The target was the YfcL protein.

Target sequence: MTFSTVLNKFASSLPGTDTYVKLRQSMQTLIQEDPNNASVYFLVFGFARTYVMLYEDQEVSPQFAEDNQKLMLSYLHILDEALQKGDAASLYHALNRVVNEYENSKKVF

Starting minibinder sequence: NKILKRILRKLRSKIIAILKKYSGSGKSSSEGEKAALLSELNELARIWNFLYYIYIASGGSDDD

Backbone model:
Amino acid sequence: MTFSTVLNKFASSLPGTDTYVKLRQSMQTLIQEDPNNASVYFLVFGFARTYVMLYEDQEVSPQFAEDNQKLMLSYLHILDEALQKGDAASLYHALNRVVNEYENSKKVF
Amino acid sequence: NKILKRILRKLRSKIIAILKKYSGSGKSSSEGEKAALLSELNELARIWNFLYYIYIASGGSDDD
């Protein structure tokens, strides 16, 4: 299992809570299988966990679900690119960028 | 359970604080400083995940 394969599965899945449950589980697995990059997986785990907590028992509009999937996917791409480069500076910068973009997005997930 | 939940919250807050430390990018932070911060982040994330697993296995709830 790699971060890229999880990203591709997320991108090809239907927008909705079940897709975030799978993302959350995959990130937990990656922390254990690739602990040297645990901070990346921790951040995504937190986003997926929050989405599931807030929306698992809610009906959300198709537009809301699609918009959240696109936003999450943009974060996954930023992190995946940095993981492929593999150097510490690129990884730290990508994590910092995603956190700042998330806080500025005013989304709750 | 309450003690573990408090520790998990403190660890998460510390991780987020480190992630935000060098906002604005690209200026004067050394490669060595970023590498050290990333190493600390990865260690903290591993500890958090281990404690989170214990917390959930002991009946803990994310909503509490």
């Amino acid at each position: 299992m790699t971060f890229s394969t999880v990203l591709n599965k997320f991108a090809s899945s239907l927008p909705g809570t079940d897709t975030y449950v799978k993302l959350r589980q995959s990130m937990q697995t990656l922390i254990q299988e690739d602990p040297n990059n645990a901070s990346v997986y921790f951040l995504v785990f937190g986003f997926a966990r929050t989405y599931v907590m807030l929306y698992e028992d809610q009906e959300v509009s198709p537009q809301f679900a699609e918009d959240n999937q696109k936003l999450m996917l943009s974060y996954l791409h930023i992190l995946d690119e940095a993981l492929q480069k593999g150097d510490a500076a690129s990884l730290y910068h990508a994590l910092n960028r995603v956190v700042n973009e998330y806080e500025n997005s005013k989304k709750v997930f | 359970n309450k003690i573990l939940k408090r520790i998990l919250r403190k660890l998460r807050s510390k991780i987020i604080a480190i992630l935000k430390k060098y906002s604005g990018s690209g200026k004067s932070s050394s490669e060595g400083e970023k590498a050290a911060l990333l190493s600390e982040l990865n260690e903290l994330a591993r500890i958090w995940n281990f404690l989170y697993y214990i917390y959930i296995a002991s009946g803990g709830s994310d909503d509490d």

All structures and binding effects described here were predicted by computation, and none is an experimental finding.

The first round combined S23E and D62R in the binder's loops. S23 had grazed target N96 and N100, while D62 had rested against target M53 and formed a salt bridge with R49. When it came to this pair, predicted binding got worse. The binder adopted a different pose, with R62 hydrogen-bonded to target Q28 and E23 just reaching target Y55 and F64. Reversing the charge opposite R49 may have unsettled the original arrangement, although neither change was tried alone.

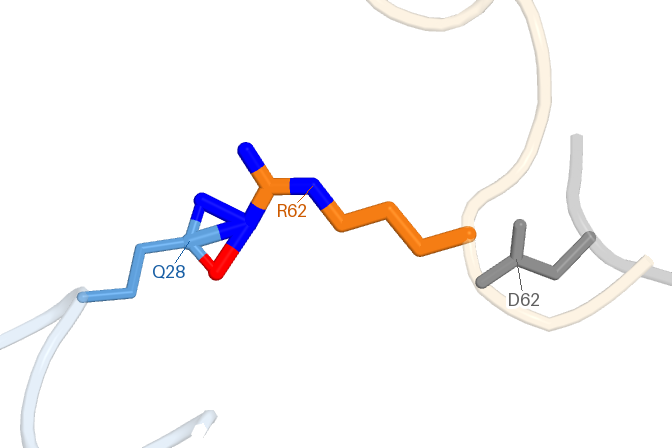
D62R and target Q28, with the old binder laid onto the new pose (old side chain gray, new one orange, target residues blue). These views use one predicted model apiece and draw its polar contacts as dashes; only those that persist from model to model count as bonds in the text.

The starting design remained the baseline for I15W and D62M. Binder I15, in the first helix, had lain against target F42, and D62 had paired with target R49. There was reason to expect that these changes made binding far weaker. The variant could not be placed reliably on the target. Tryptophan may have been too bulky beside F42, and methionine could not preserve the salt bridge; either might have contributed.

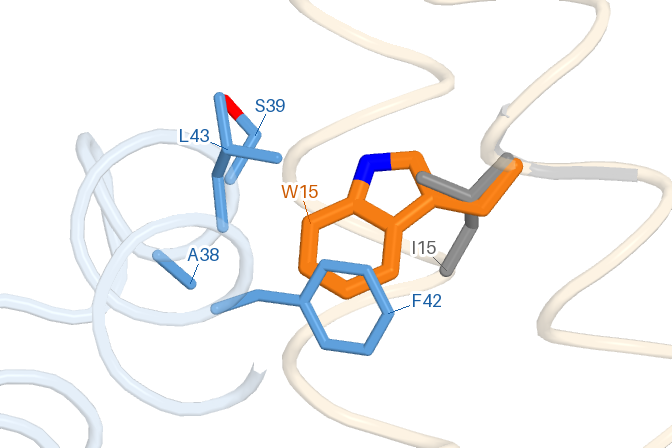
I15W laid onto the earlier design's pose, with target A38, S39, F42 and L43.

N42M altered the binder's second helix, where the asparagine had touched target N36 and N37 and made hydrogen bonds to the S39 side chain and the backbone of N36, A38 and S39. The change hurt predicted binding, and no dependable pose emerged. Methionine lacks the amide that donates and accepts such bonds, so it probably left this polar site without a partner.

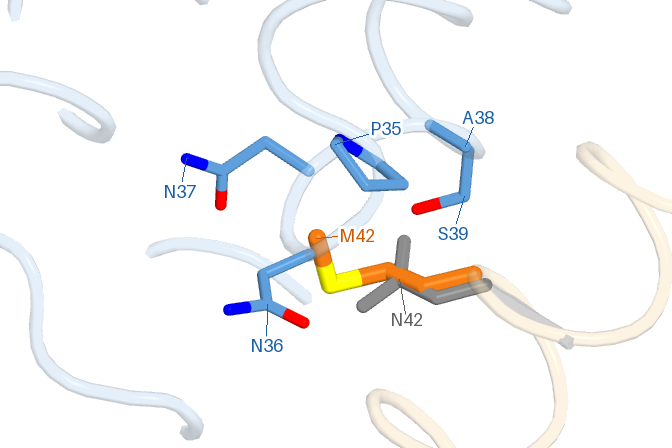
N42M superimposed on the earlier pose, beside target P35, N36, N37, A38 and S39.

The next round joined S25D, at a binder loop position that had brushed target H93, with L37F, at a second-helix position that had leaned on target Y92. With these changes, modelled binding got worse. F37 still met Y92, but D25 had no steady partner. Binder D62 gained a salt bridge to target R24, while binder I18 and L41 lost their contacts with Y92, and K20 its contact with target V99. The larger ring may have disturbed the fit around the tyrosine.

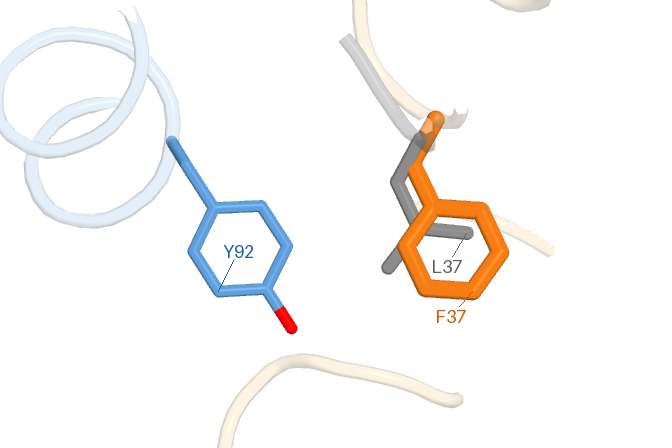
L37F and target Y92.

Y22R replaced a binder loop tyrosine that had nestled against target Y92. There was reason to expect far weaker binding from this single change, and the modelling gave no trustworthy placement. A flexible, charged arginine was presumably a poor substitute for one aromatic ring lying against another.

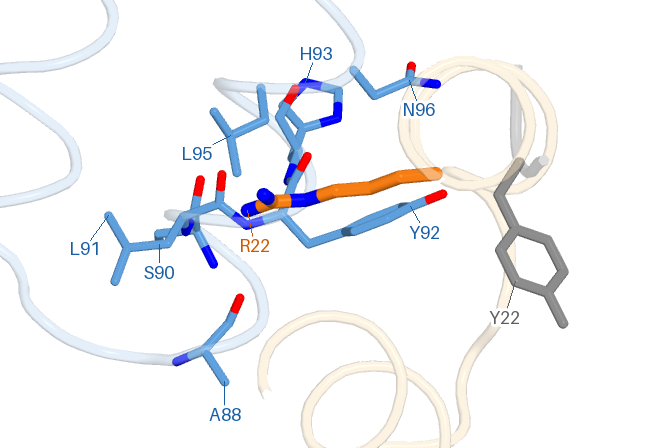
Y22R laid onto the earlier pose, with target A88, S90, L91, Y92, H93, L95 and N96.

A45K and D63E were tried together. Binder A45, in the second helix, had sat against target A38 and F42, whereas D63, in the tail, had only skimmed target M53. The changes hurt predicted binding severely, leaving the binder's position uncertain. A plausible cause was the long, charged lysine in a close nonpolar contact, though its effect was not isolated.

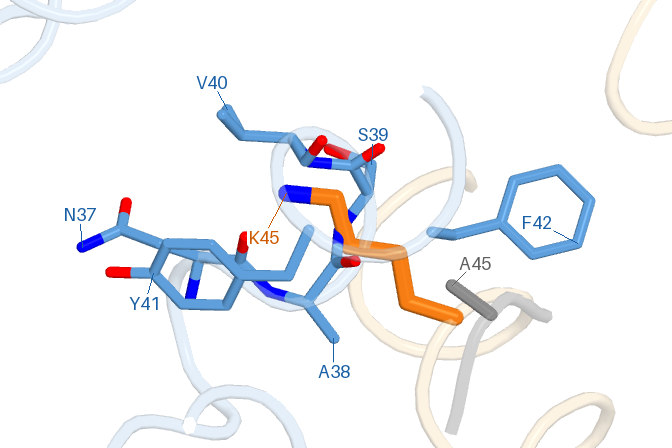
A45K superimposed on the earlier pose, with target N37, A38, S39, V40, Y41 and F42.

N42Y and Y52R both fell in the binder's second helix. N42 had supplied the hydrogen bonds around target S39, and Y52 had lain against target F45. When it came to this combination, computed binding got far worse, and no reliable complex was found. Tyrosine was probably too large to reproduce the asparagine's bonding geometry, while arginine removed an aromatic partner for F45.

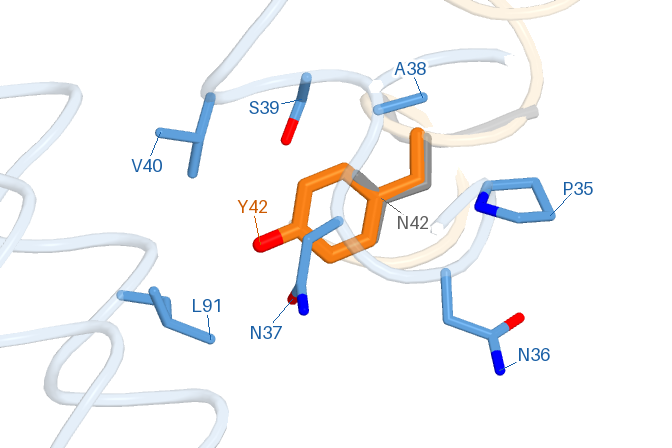
N42Y laid onto the earlier pose, with target P35, N36, N37, A38, S39, V40 and L91.

S29P changed a binder loop serine that had made no lasting contact with the target. There was reason to expect that it made binding stronger, and the variant became the baseline. P29 touched target Y92 only lightly, while binder I18 and Y22 lost their contacts with that residue and K20 lost its salt bridge to target E103. The contacts did not explain the gain; proline may have stiffened the loop in a useful shape.

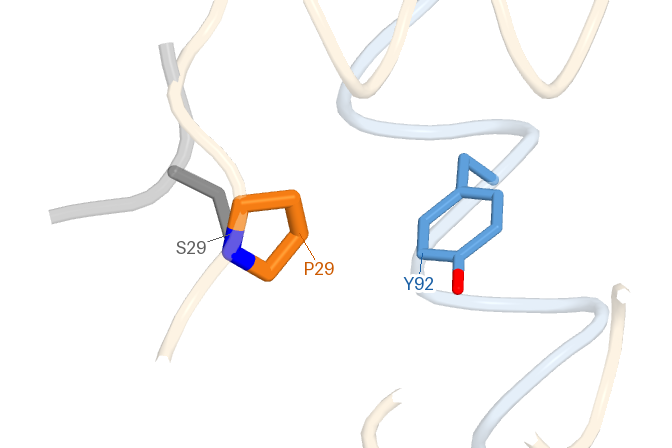
S29P and target Y92.

L37V and Y53S were then made in the second helix of this baseline, where L37 had met target Y92 and Y53 had rested on target Q32. The changes hurt modelled binding. V37 still reached Y92, but S53 only grazed target Q28 and Q32. Binder Y22 gained contacts and K20 recovered its salt bridge, yet L19 lost its hold on target L95 and N96, and K20 on V99. The smaller side chains may have let the binder settle less snugly.

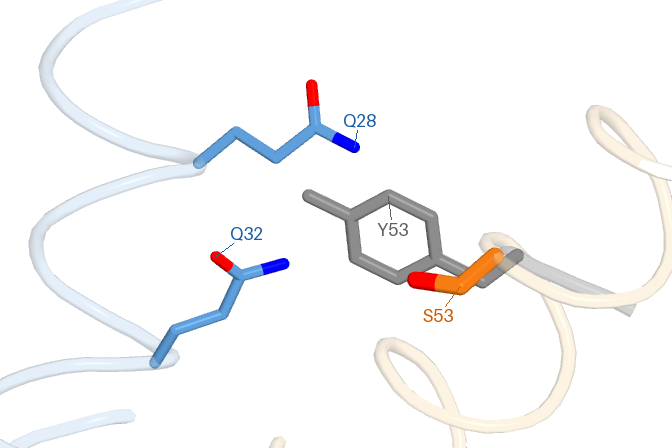
Y53S with target Q28 and Q32.

Another round paired A45M with D63Y. Binder A45 had fitted against target A38 and F42, and D63 had brushed target R49 and M53. With this pair, predicted binding got far worse, and the pose could not be trusted. Both lysine and uncharged methionine at position 45 had now accompanied large losses, suggesting a shortage of room, although each came with a tail change.

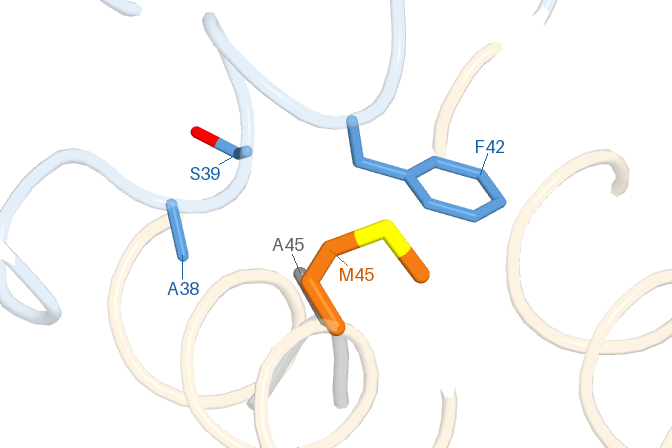
A45M with target A38, S39 and F42.

L37P and N49Q replaced second-helix residues of the binder that had touched target Y92 and I31, respectively. Far weaker binding was to be expected from this variant, for which no convincing placement appeared. Proline lacks the backbone hydrogen needed within a helix and probably distorted this one. Any cost of the longer glutamine could not be separated out.

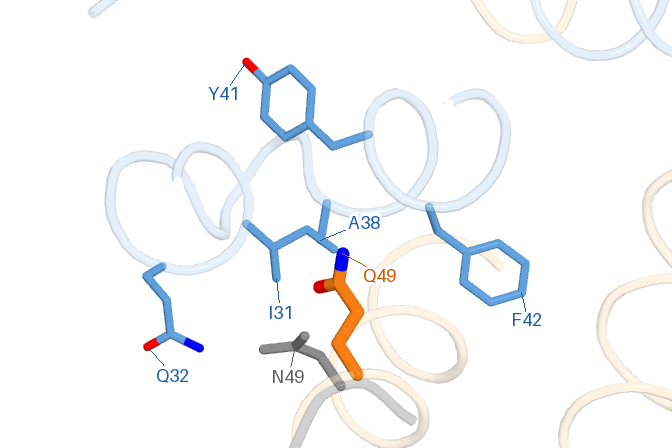
N49Q superimposed on the earlier pose, with target I31, Q32, A38, Y41 and F42.

K34A and Y53I lay toward opposite ends of the same binder helix. K34 had stretched along target A89 and Y92, and Y53 had met target Q32. The changes helped predicted binding, and both joined S29P in the baseline. A34 kept the A89 contact, while I53 only skimmed target Q28 and Q32. Binder I18 and Y22 regained their contacts with Y92 and S23 formed a hydrogen bond to target N96, though K20 drew away from target E103. Trimming the lysine may have let neighbouring residues close around Y92, but the credit belonged to the pair.

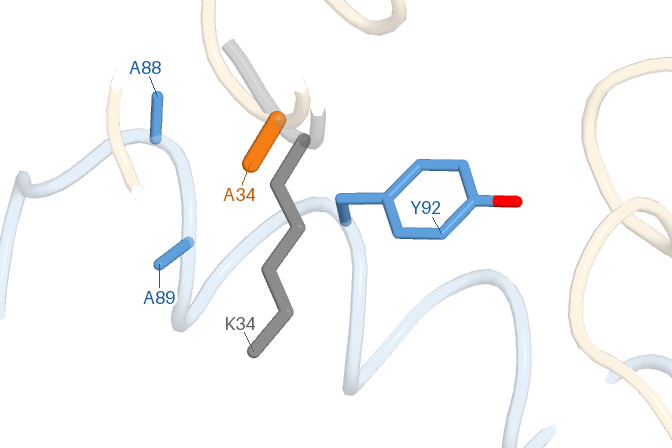
K34A with target A88, A89 and Y92.

A34W and L37M followed, at binder positions that had contacted target A89 and Y92, respectively. When it came to these changes, computed binding stayed about where it was, and the baseline was kept. W34 spread over target A88, A89, Y92 and H93, and M37 remained against Y92. Binder L19 and Y22 gained backbone hydrogen bonds to Y92, but the S23 bond to target N96 and a salt bridge from binder D64 to target R49 were among the losses. Position 34 apparently had room for a large ring, with gains and losses perhaps cancelling.

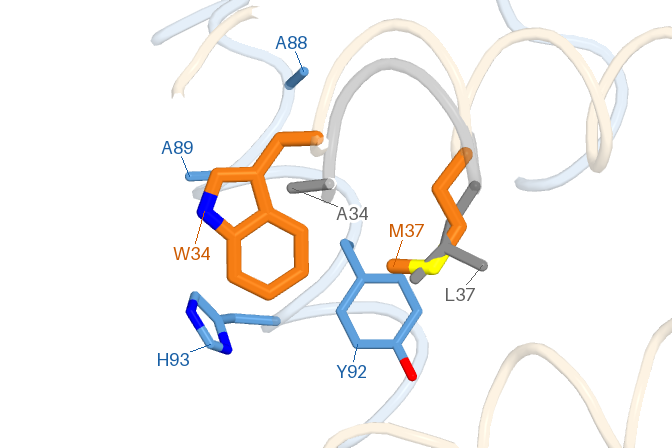
A34W and L37M with target A88, A89, Y92 and H93.

I15K altered the binder's first helix where it had pressed against target F42. There was reason to expect that it made binding far weaker. The lysine still lay against F42, and binder K20 regained its salt bridge, but binder R12 lost touch with F42 and N42 with target N36. Placing a charge against a hydrophobic surface was the likely penalty. Together with the tryptophan variant, this suggested a need for a nonpolar side chain of moderate size.

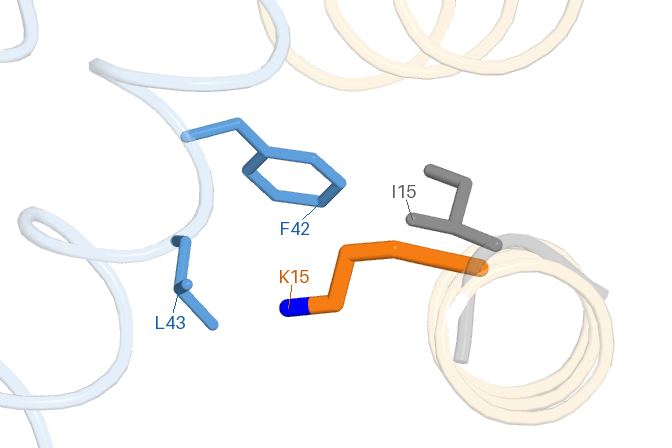
I15K with target F42 and L43.

R6K and S23A came next. Binder R6, in the first helix, had no stable target partner, while S23 in the loop had hydrogen-bonded to target N96 and N100. The changes hurt modelled binding. K6 remained unengaged and A23 merely touched N100, although binder K20 renewed its pairing with target E103. Loss of the serine hydroxyl between two amides seemed the likelier cause.

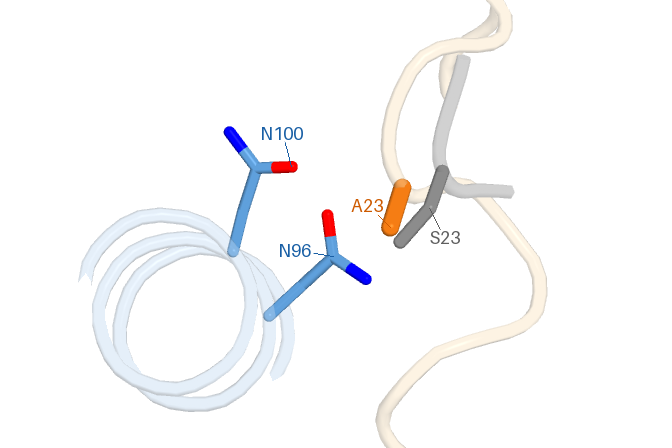
S23A with target N96 and N100.

K27S was combined with L41A. Binder K27, in the loop, had made no consistent contact, and L41, in the second helix, had leaned on target Y92. With these two changes, predicted binding got better, and both entered the baseline. S27 stayed free and A41 just reached target S39. Binder L19 gained a backbone hydrogen bond to Y92 and K20 a salt bridge to target E103, while S23 lost its bond to target N96 and N42 its close fit against target N36. A smaller residue at 41 may have eased the seating of the first helix, though K27S could also have contributed.

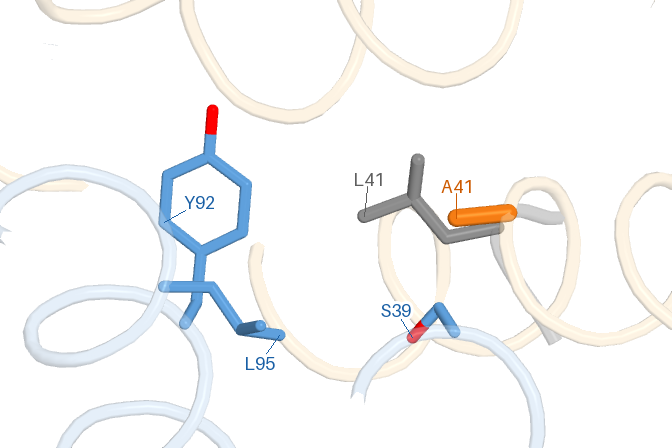
L41A with target S39, Y92 and L95.

I53M replaced a second-helix isoleucine of the binder that had only brushed target Q28 and Q32. There was reason to expect binding neither much stronger nor much weaker, so the baseline stood. The methionine made the same faint contacts, and binder S23 regained its hydrogen bond to target N96. This peripheral position seemed to discriminate little between the two nonpolar side chains.

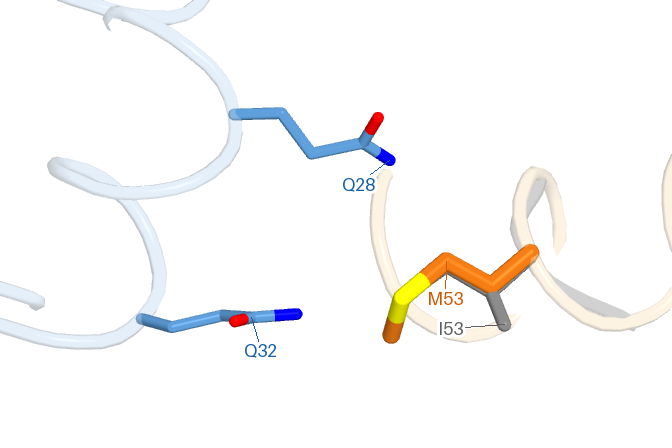
I53M with target Q28 and Q32.

The best design of the series carried K27S, S29P, K34A, L41A and Y53I. It was predicted to bind far better than the start, with a confidently modelled interface.

Final sequence: NKILKRILRKLRSKIIAILKKYSGSGSSPSEGEAAALLSEANELARIWNFLYIIYIASGGSDDD

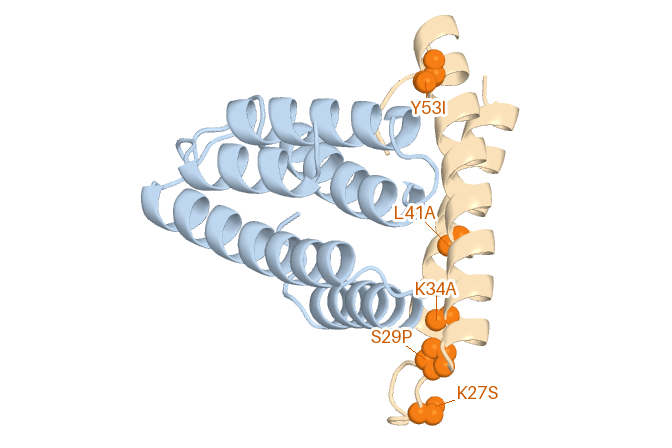
The whole final complex, with the target pale blue, the binder pale orange and the side chains that differ from the start as orange spheres.

Overall, the predictions favored a binder that covered two largely nonpolar patches on YfcL. Target F42 and F45 were met by a medium-sized hydrophobic residue at binder position 15, a small alanine at 45 and aromatic rings at 48 and 52, although W48 was never varied. Target Y92 was best served by tyrosine at binder position 22 and leucine at 37, where methionine was tolerated in one pairing. Between the patches, the predictions preferred asparagine at binder position 42 for its hydrogen bonds around target S39. Serine at 23 and aspartate at 62, facing target N100 and R49, also appeared worth keeping.

The predictions further favored proline at binder loop position 29 and, within paired changes, alanine at 34 and 41. They disfavored a positive charge at 15 or 22 and methionine at 42, along with variants that put bulk at 45, proline within the second helix or arginine at 62.